# Substitutions in a nanobody against a Streptomyces SH3b domain-containing protein

The target is an SH3b domain-containing protein from Streptomyces.

Target sequence: MLRTIKAAGVAAAAALALTGFAAAPASAAALHTGGYLDCDLYSVDAWGSGYTPGQTIVVHHLGDFTPAQDTLVVEADGTWYVDDRPFSGWAYTVEVRDTQGNVLDSQWIHQCGIW

Starting nanobody binder, numbered sequentially: QVQLVESGGGLVQAGGSLRLSCAASRRTVRILATAWFRQAPGKEREFVAKIKARRGITTYGDSVKGRFTISRDNAEYLVYLQMDSLKPEDTAVYYCAAFALIRSESRLELEEYWGQGTQVTVSS

Folding the sequences together gives this model.
């Protein structure tokens, strides 16, 4: 009686708990990628949030004559930053990839910042 | 929230110098740029100087170029405006502003923040 109740109850409760606990979405939030184009100072800034902590990413800075990239590790809080990178294009695309070349996210910055 | 505190304003004679300081709270995720603006009574707010955080690249308003110098002490989270060869036309309230990333809900947002201003008065 006790073994049967424990075995059935634990197995059923554990199975129902696992199956009844709908898998939460893989991320608590969607990936967010931002950028800023400073046409007066010929620089860009880029950032992200909601990324996988500890993931190595490759941030591509597109729209300049000589496209550049930064390789960095996502912080423990799921964020990353690229400060004040030289850039002289008229439009800026931030393209974030994993180390296998897959695009994780991108953002087009279609005009110069006015600040 | 980000707080910016200006200091160093005051009364000075024409031809004199002042150094303004802007201190930022450490509640920001990252400051991308810091700037000084000024506003005289009855006039529109005027851009004075800007400095980018990492490389320290600067730009200046035409009316102050050659007389004012913006600088940054990264170790102290301080930005300075050295104002030399002051003129009565430089009389204004000077505002520090920052362009900073903050965490808002689940993502980083780029926000601008302003200090309360410090009065600079240049007498002839």
């Amino acid at each position: 009686m006790l073994r049967t109740i424990k075995a059935a109850g634990v197995a059923a409760a554990a199975a129902l708990a696992l199956t009844g606990f709908a898998a939460a979405p893989a991320s608590a939030a969607a990936l967010h990628t931002g950028g800023y184009l400073d046409c007066d100072l010929y620089s860009v800034d880029a950032w992200g949030s909601g990324y996988t902590p500890g993931q190595t990413i490759v941030v591509h800075h597109l729209g300049d004559f000589t496209p550049a990239q930064d390789t960095l590790v996502v912080e423990a809080d799921g964020t990353w930053y690229v400060d004040d990178r030289p850039f002289s294009g008229w439009a800026y695309t931030v393209e974030v990839r994993d180390t296998q070349g897959n695009v994780l996210d991108s953002q087009w910055i279609h005009q110069c910042g006015i600040w | 929230q980000v707080q910016l505190v200006e200091s160093g304003g005051g009364l000075v004679q024409a031809g004199g110098s002042l150094r303004l300081s802007c201190a930022a709270s450490r509640r920001t995720v990252r400051i991308l740029a810091t700037a000084w603006f000024r506003q005289a009574p009855g006039k529109e707010r005027e851009f004075v100087a800007k400095i980018k955080a990492r490389r320290g690249i600067t730009t200046y308003g035409d009316s102050v170029k050659g007389r004012f110098t913006i600088s940054r002490d990264n170790a102290e989270y301080l930005v300075y405006l050295q104002m030399d060869s002051l003129k009565p036309e430089d009389t204004a309230v000077y505002y520090c502003a920052a362009f900073a990333l903050i965490r808002s809900e689940s993502r980083l947002e780029l926000e601008e923040y302003w200090g309360q201003g410090t009065q600079v008065t240049v007498s002839s």

All structures and binding effects described here come from computational prediction, not measurement.

## Round 1: Lys52 to Tyr, Phe99 to Arg

Q: Do these binder substitutions improve binding to the target?

A: No, predicted binding is worse, so the starting design remains the parent sequence. In CDR2, Tyr52 trades lysine's salt bridge with target Asp45 for a hydrogen bond to target Asp38, which loses its bridge to binder Lys50. In CDR3, Arg99 still touches target Tyr36 and Trp115. Poorer charge pairing may contribute, but neither substitution is isolated.

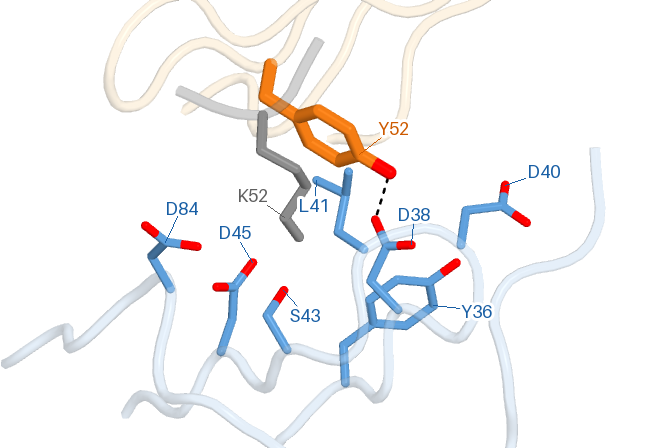
Lys52 to Tyr, with the old side chain gray, the new one orange, and target residues including Asp38 and Asp45 blue. Dashes in these pictures mark polar contacts in a single prediction; only those that persist from model to model count as bonds in the text.

## Round 2: Lys52 to Ile, Leu101 to Asp

Q: In what direction, if any, would this pair move binding?

A: Sharply downward in the prediction, with no reliable binding pose. Ile52 cannot form a salt bridge with target Asp45, and Asp101 puts a charge where CDR3's leucine rests against target Trp47 and Tyr81. Either could be costly.

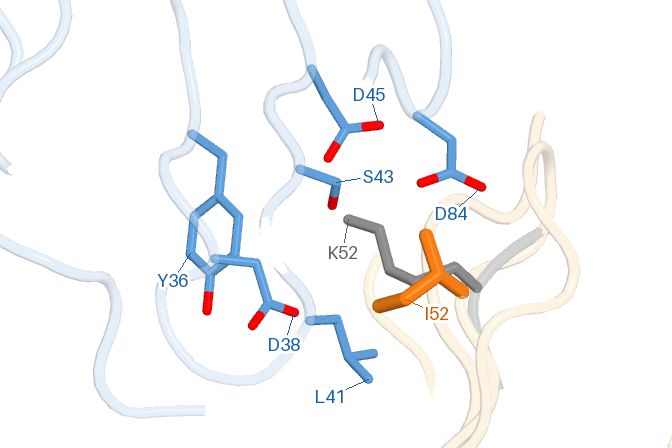
Lys52 to Ile, overlaid on the parent's pose, near target Asp38, Asp45 and Asp84.

## Round 3: Phe99 to Trp, Ser106 to Asn

Q: Are these CDR3 substitutions favourable or unfavourable for binding?

A: Neither; they look neutral in the model and are not kept. Trp99 retains contact with target Trp115 but loses Tyr36. Asn106 adds a backbone hydrogen bond to target Ser49, while binder Lys50 and Glu112 lose hydrogen bonds to target Trp115. Gains and losses may cancel.

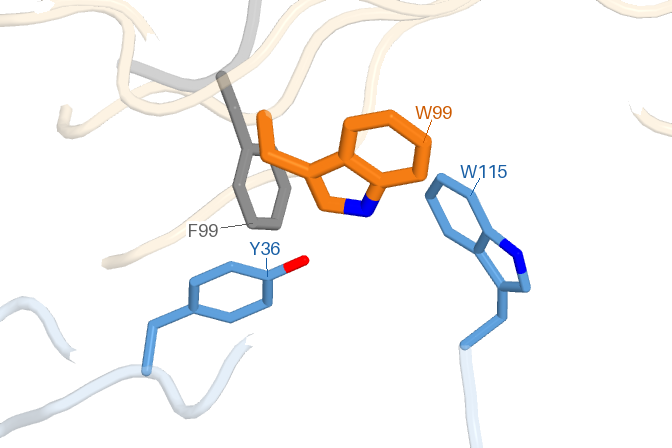
Phe99 to Trp beside target Tyr36 and Trp115.

## Round 4: Arg107 to Pro

Q: Does Arg107 to Pro make the nanobody bind better?

A: No, predicted binding stays about the same, and the parent sequence stands. This CDR3 proline lies against target His32 without arginine's hydrogen bond, suggesting that the bond contributes little.

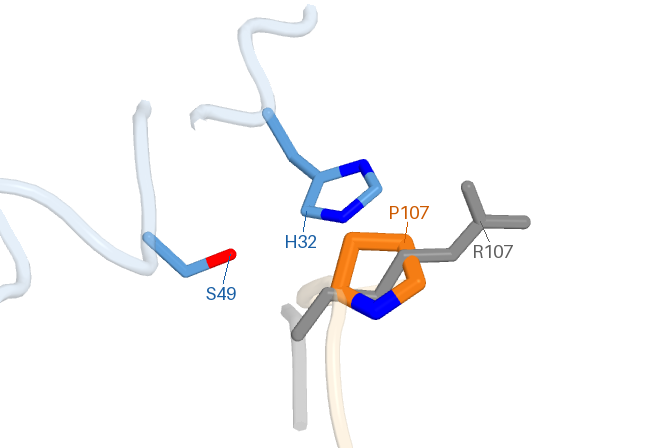
Arg107 to Pro beside target His32 and Ser49.

## Round 5: Ile57 to Phe, Arg107 to Gly

Q: Which way, if any, would these substitutions move binding?

A: Upward, as predicted by the model, and both enter the parent sequence. Phe57 in CDR2 meets target Leu41 as isoleucine does, with a larger hydrophobic side chain, while Gly107 only grazes target His32 and Ser49. Binder Lys52 replaces Arg55 in a salt bridge with target Asp84. Neither substitution can be credited alone.

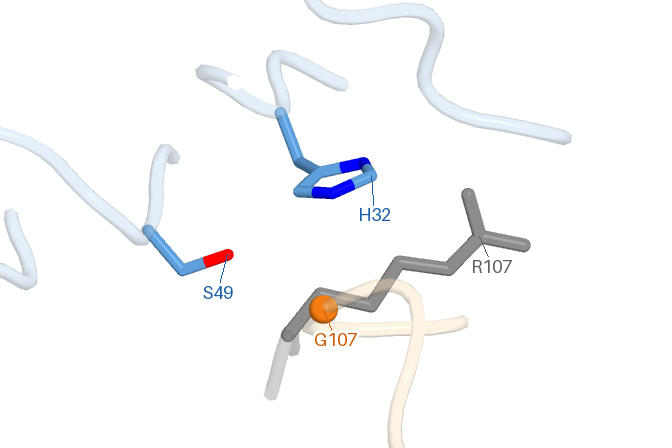
Arg107 to Gly beside target His32 and Ser49.

## Round 6: Phe99 to Tyr, Leu101 to Gln

Q: Is this pair favourable or unfavourable?

A: Unfavourable for predicted binding, so it is dropped. Tyr99 still meets target Tyr36 and Trp115, and Gln101 still meets target Trp47 and Tyr81. The contacts do not explain the decline, though added polarity may suit these aromatic surfaces poorly.

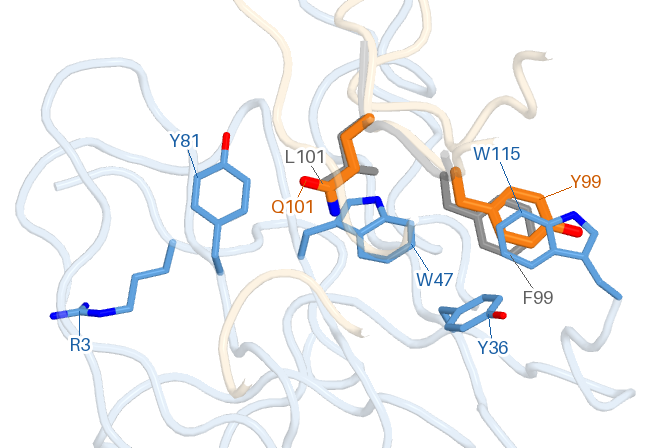
Phe99 to Tyr and Leu101 to Gln among target Tyr36, Trp47, Tyr81 and Trp115.

## Round 7: Leu32 to Ser, Glu112 to Lys

Q: Does this pair improve binding?

A: No, computed binding is far worse. In CDR1, Ser32 hydrogen-bonds to target Asp45 but gives up leucine's packing against target Trp47. In CDR3, Lys112 touches target Trp115 without glutamate's hydrogen bond. Salt bridges to target Asp83 and Asp84 also disappear, possibly compounding these losses.

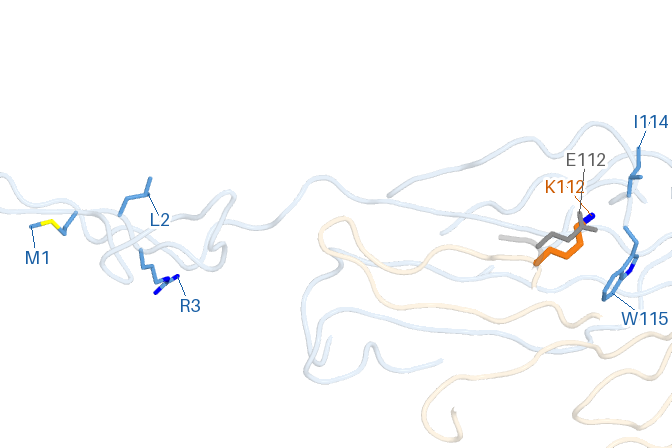
Glu112 to Lys near target Leu2, Arg3 and Trp115.

## Round 8: Leu101 to Asp, Arg103 to Lys

Q: In what direction, if any, would binding move?

A: Steeply downward in the model, which finds no dependable complex. Lys103 could in principle preserve arginine's salt bridge with target Asp77. Placing charged Asp101 against target Trp47 and Tyr81 therefore seems the likelier problem, although it is not isolated.

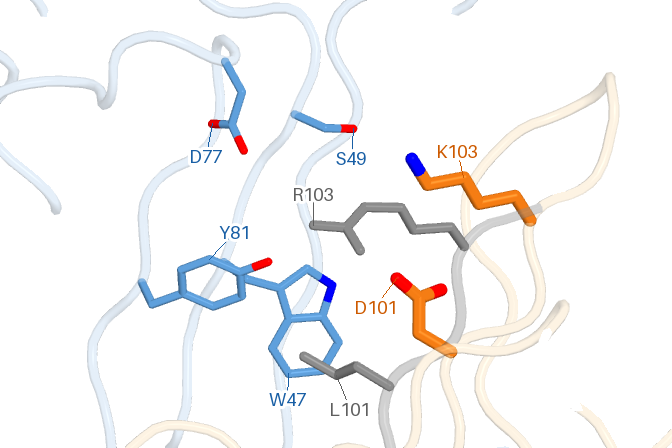
Leu101 to Asp and Arg103 to Lys near target Trp47, Asp77 and Tyr81.

## Round 9: Arg30 to Tyr, Lys50 to Trp

Q: Are these substitutions favourable or unfavourable?

A: Strongly unfavourable for predicted binding, leaving the pose uncertain. In the parent, CDR1's Arg30 pairs with target Asp83, and CDR2's Lys50 with target Asp38 and Asp40. Uncharged rings cannot replace those salt bridges, which may explain the drop.

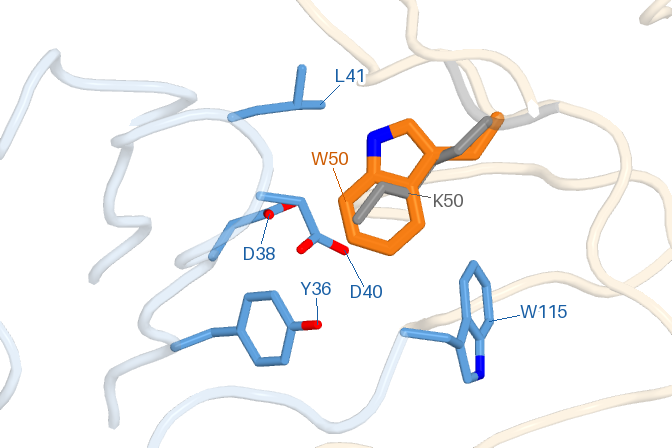
Lys50 to Trp, overlaid on the parent's pose, near target Asp38, Asp40 and Trp115.

## Round 10: Ala33 to Phe

Q: Does Ala33 to Phe improve binding?

A: No, modelled binding stays about the same, and alanine remains. The new CDR1 ring reaches target Tyr36, whereas alanine just brushes target Trp115. Binder Ala35, Phe37 and Lys50 lose their packing against that tryptophan, perhaps offsetting the gain.

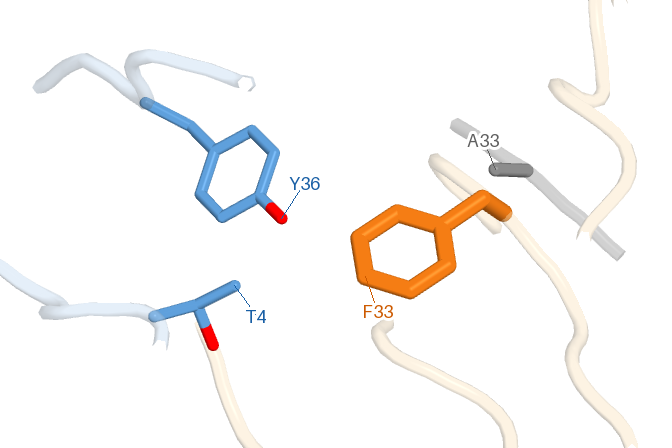
Ala33 to Phe beside target Thr4 and Tyr36.

## Round 11: Gly107 to Thr

Q: Which way, if any, would Gly107 to Thr move binding?

A: Neither way; predicted binding stays put, and glycine remains. Threonine restores packing against target His32, while binder Leu108 loses a backbone hydrogen bond to target Ser49. Contact with that histidine again appears to matter little.

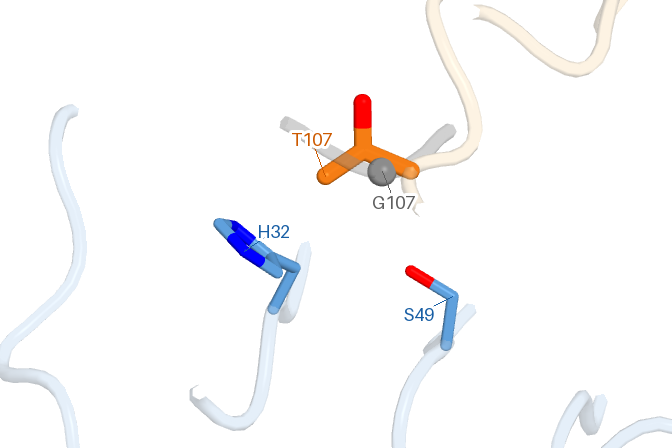
Gly107 to Thr beside target His32 and Ser49.

## Round 12: Ala33 to Phe, Lys52 to Arg

Q: Is this combination favourable or unfavourable?

A: Favourable for predicted binding, and both join the parent sequence. Phe33 contacts target Leu2 and Tyr36. Arg52 keeps lysine's salt bridges with target Asp38, Asp45 and Asp84. Since Phe33 alone looks neutral, the gain points to Arg52, alone or together with Phe33. Its broad guanidinium group may span the clustered carboxylates better.

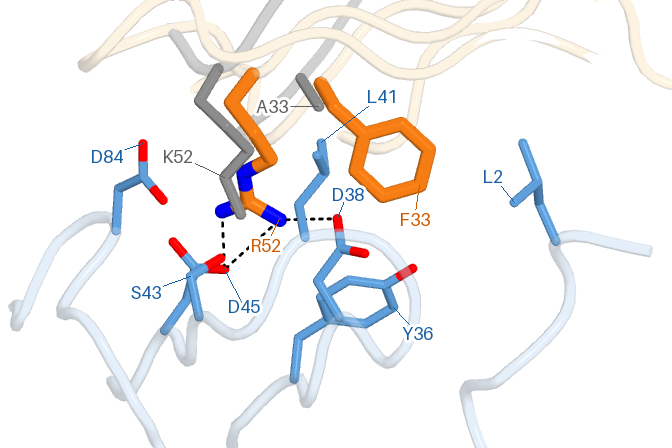
Lys52 to Arg and Ala33 to Phe among target Tyr36, Asp38, Asp45 and Asp84.

## Round 13: Phe33 to Met, Leu101 to Tyr

Q: Do these substitutions make the nanobody bind better?

A: No, it is predicted to bind far worse, with no trustworthy pose. Met33 removes the ring beside target Leu2 and Tyr36, while Tyr101 may be too bulky or polar for leucine's place against target Trp47 and Tyr81.

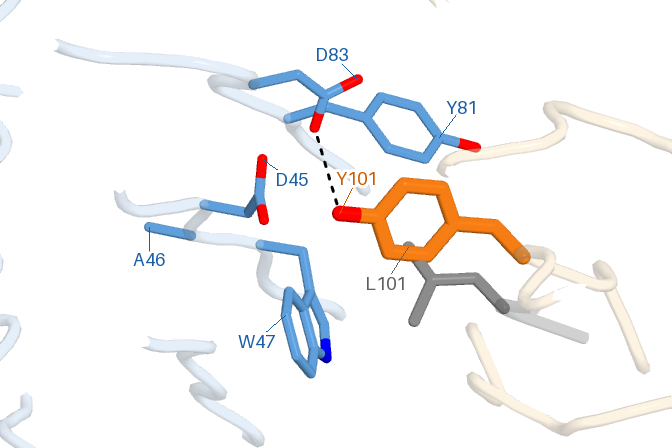
Leu101 to Tyr near target Trp47, Tyr81 and Asp83.

## Round 14: Arg52 to Tyr, Phe99 to Thr

Q: In what direction, if any, would this pair move binding?

A: Far downward in the prediction, and the binder shifts position. Tyr52 offers a hydrogen bond to target Asp38 in place of arginine's salt bridges. The smaller Thr99 loses phenylalanine's contact with target Leu2 and finds no stable partner. Both losses plausibly contribute.

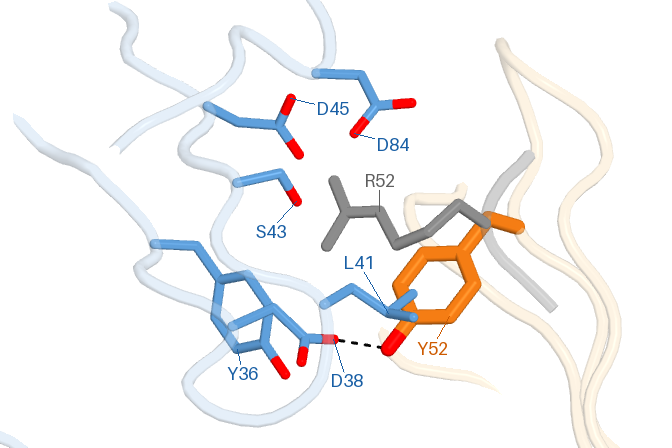
Arg52 to Tyr near target Asp38, Leu41 and Asp45.

## Round 15: Phe33 to Ile, Leu108 to Phe

Q: Is this pair favourable or unfavourable?

A: Unfavourable for computed binding, so neither is kept. Ile33 exchanges target Leu2 for Trp115. In CDR3, Phe108 stays against target Trp47 and Thr79 and packs against Gly48 and Ser49, but loses target Tyr81 and the backbone hydrogen bond to Ser49. The ring may fit less well than leucine, though Ile33 could also be responsible.

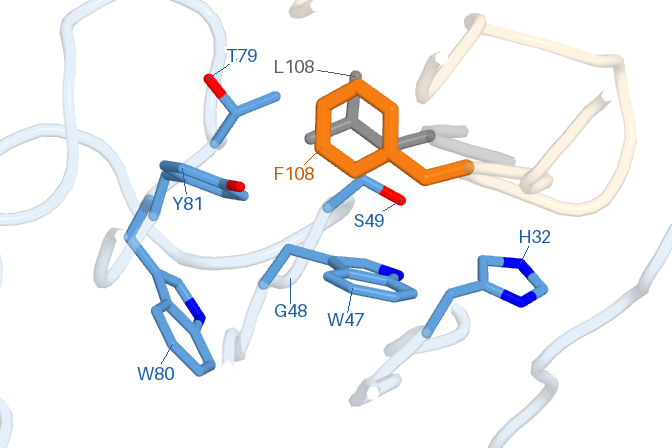
Leu108 to Phe among target Trp47, Gly48, Ser49 and Thr79.

## Round 16: Arg30 to Tyr, Arg52 to Ala

Q: Does replacing these arginines improve binding?

A: No, expected binding is much worse, and the binder cannot be placed reliably. Ala52 has neither the reach nor the charge to engage target Asp38, Asp45 and Asp84. That is a likely cause, but changing Arg30, which rests on target Tyr81, may also matter.

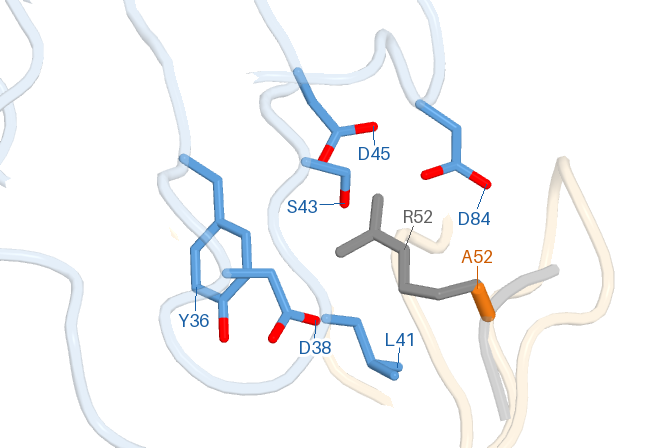
Arg52 to Ala, overlaid on the parent's pose, near target Asp38, Asp45 and Asp84.

## Round 17: Arg52 to His, Leu110 to Ile

Q: Which way, if any, would binding move?

A: Sharply downward in the model, without a convincing pose. Histidine is shorter than arginine and mostly uncharged, so it probably serves the target's aspartates poorly. Ile110 also reshapes a CDR3 side chain that touches target Ile5, Tyr36 and Trp47 in the parent.

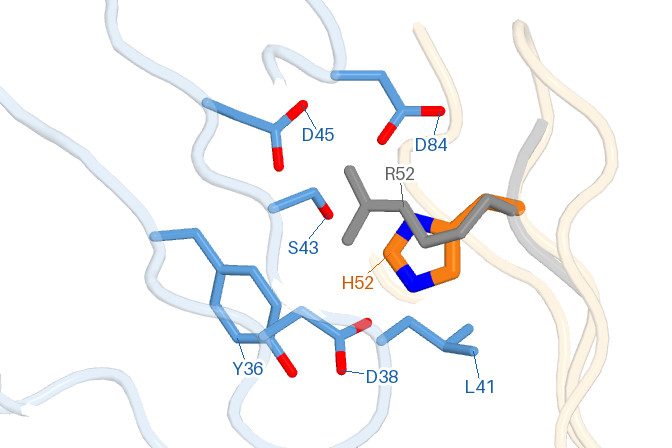
Arg52 to His, overlaid on the parent's pose, near target Asp38, Asp45 and Asp84.

## Round 18: Leu110 to Ala

Q: Is Leu110 to Ala favourable or unfavourable?

A: Favourable for predicted binding, and it is kept. Alanine retains contact with target Trp47 while releasing Ile5 and Tyr36. Binder Phe33 now reaches target Trp115, and binder Arg30 and Leu32 settle against target Asp83, although binder Phe57 leaves target Leu41. The smaller side chain may let the loops seat better.

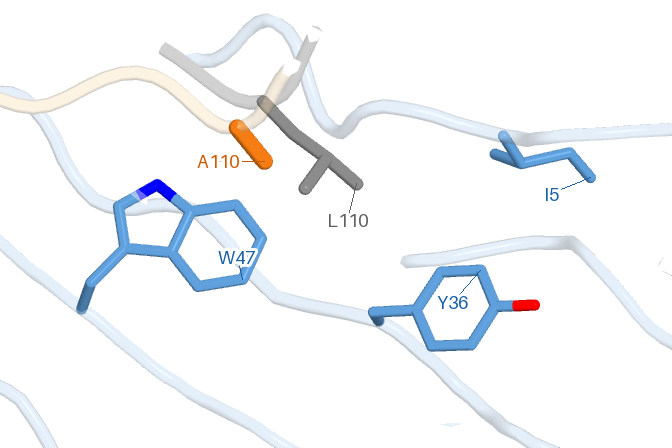
Leu110 to Ala beside target Ile5, Tyr36 and Trp47.

## The resulting design and the target's preferences

The best design carries Ala33 to Phe, Lys52 to Arg, Ile57 to Phe, Arg107 to Gly and Leu110 to Ala. It is predicted to bind far better than the start, with a confidently modelled interface.

Final sequence: QVQLVESGGGLVQAGGSLRLSCAASRRTVRILFTAWFRQAPGKEREFVAKIRARRGFTTYGDSVKGRFTISRDNAEYLVYLQMDSLKPEDTAVYYCAAFALIRSESGLEAEEYWGQGTQVTVSS

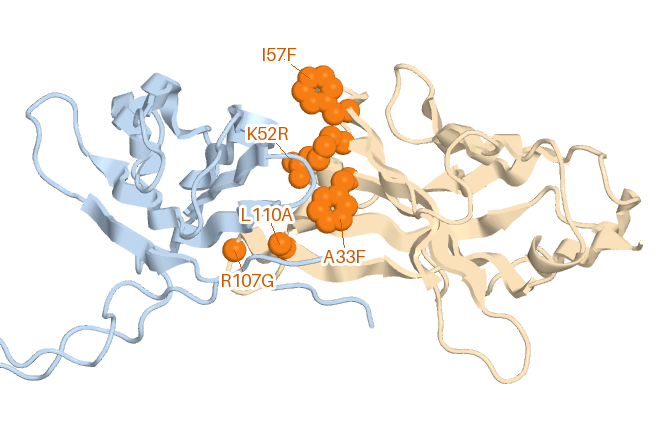
The whole final complex, with the target pale blue, the binder pale orange and substituted side chains as orange spheres.

The predictions favour positive charge facing the target's aspartates. Binder Arg52 pairs with target Asp38, Asp45 and Asp84, and binder Lys50 with target Asp38 and Asp40. Binder Arg30, Arg55 and Arg103 meet target Asp83, Asp84 and Asp77, respectively.

They also favour suitably sized hydrophobic side chains on the target's aromatic surface: binder Phe33 and Phe99 against target Tyr36, and binder Leu101, Leu108 and the small Ala110 against target Trp47. Binder position 107 tolerates varied side chains.

The predictions argue against removing the charge at binder positions 50 or 52, or replacing Leu101 with a polar, charged or bulkier residue, though this evidence comes entirely from paired substitutions.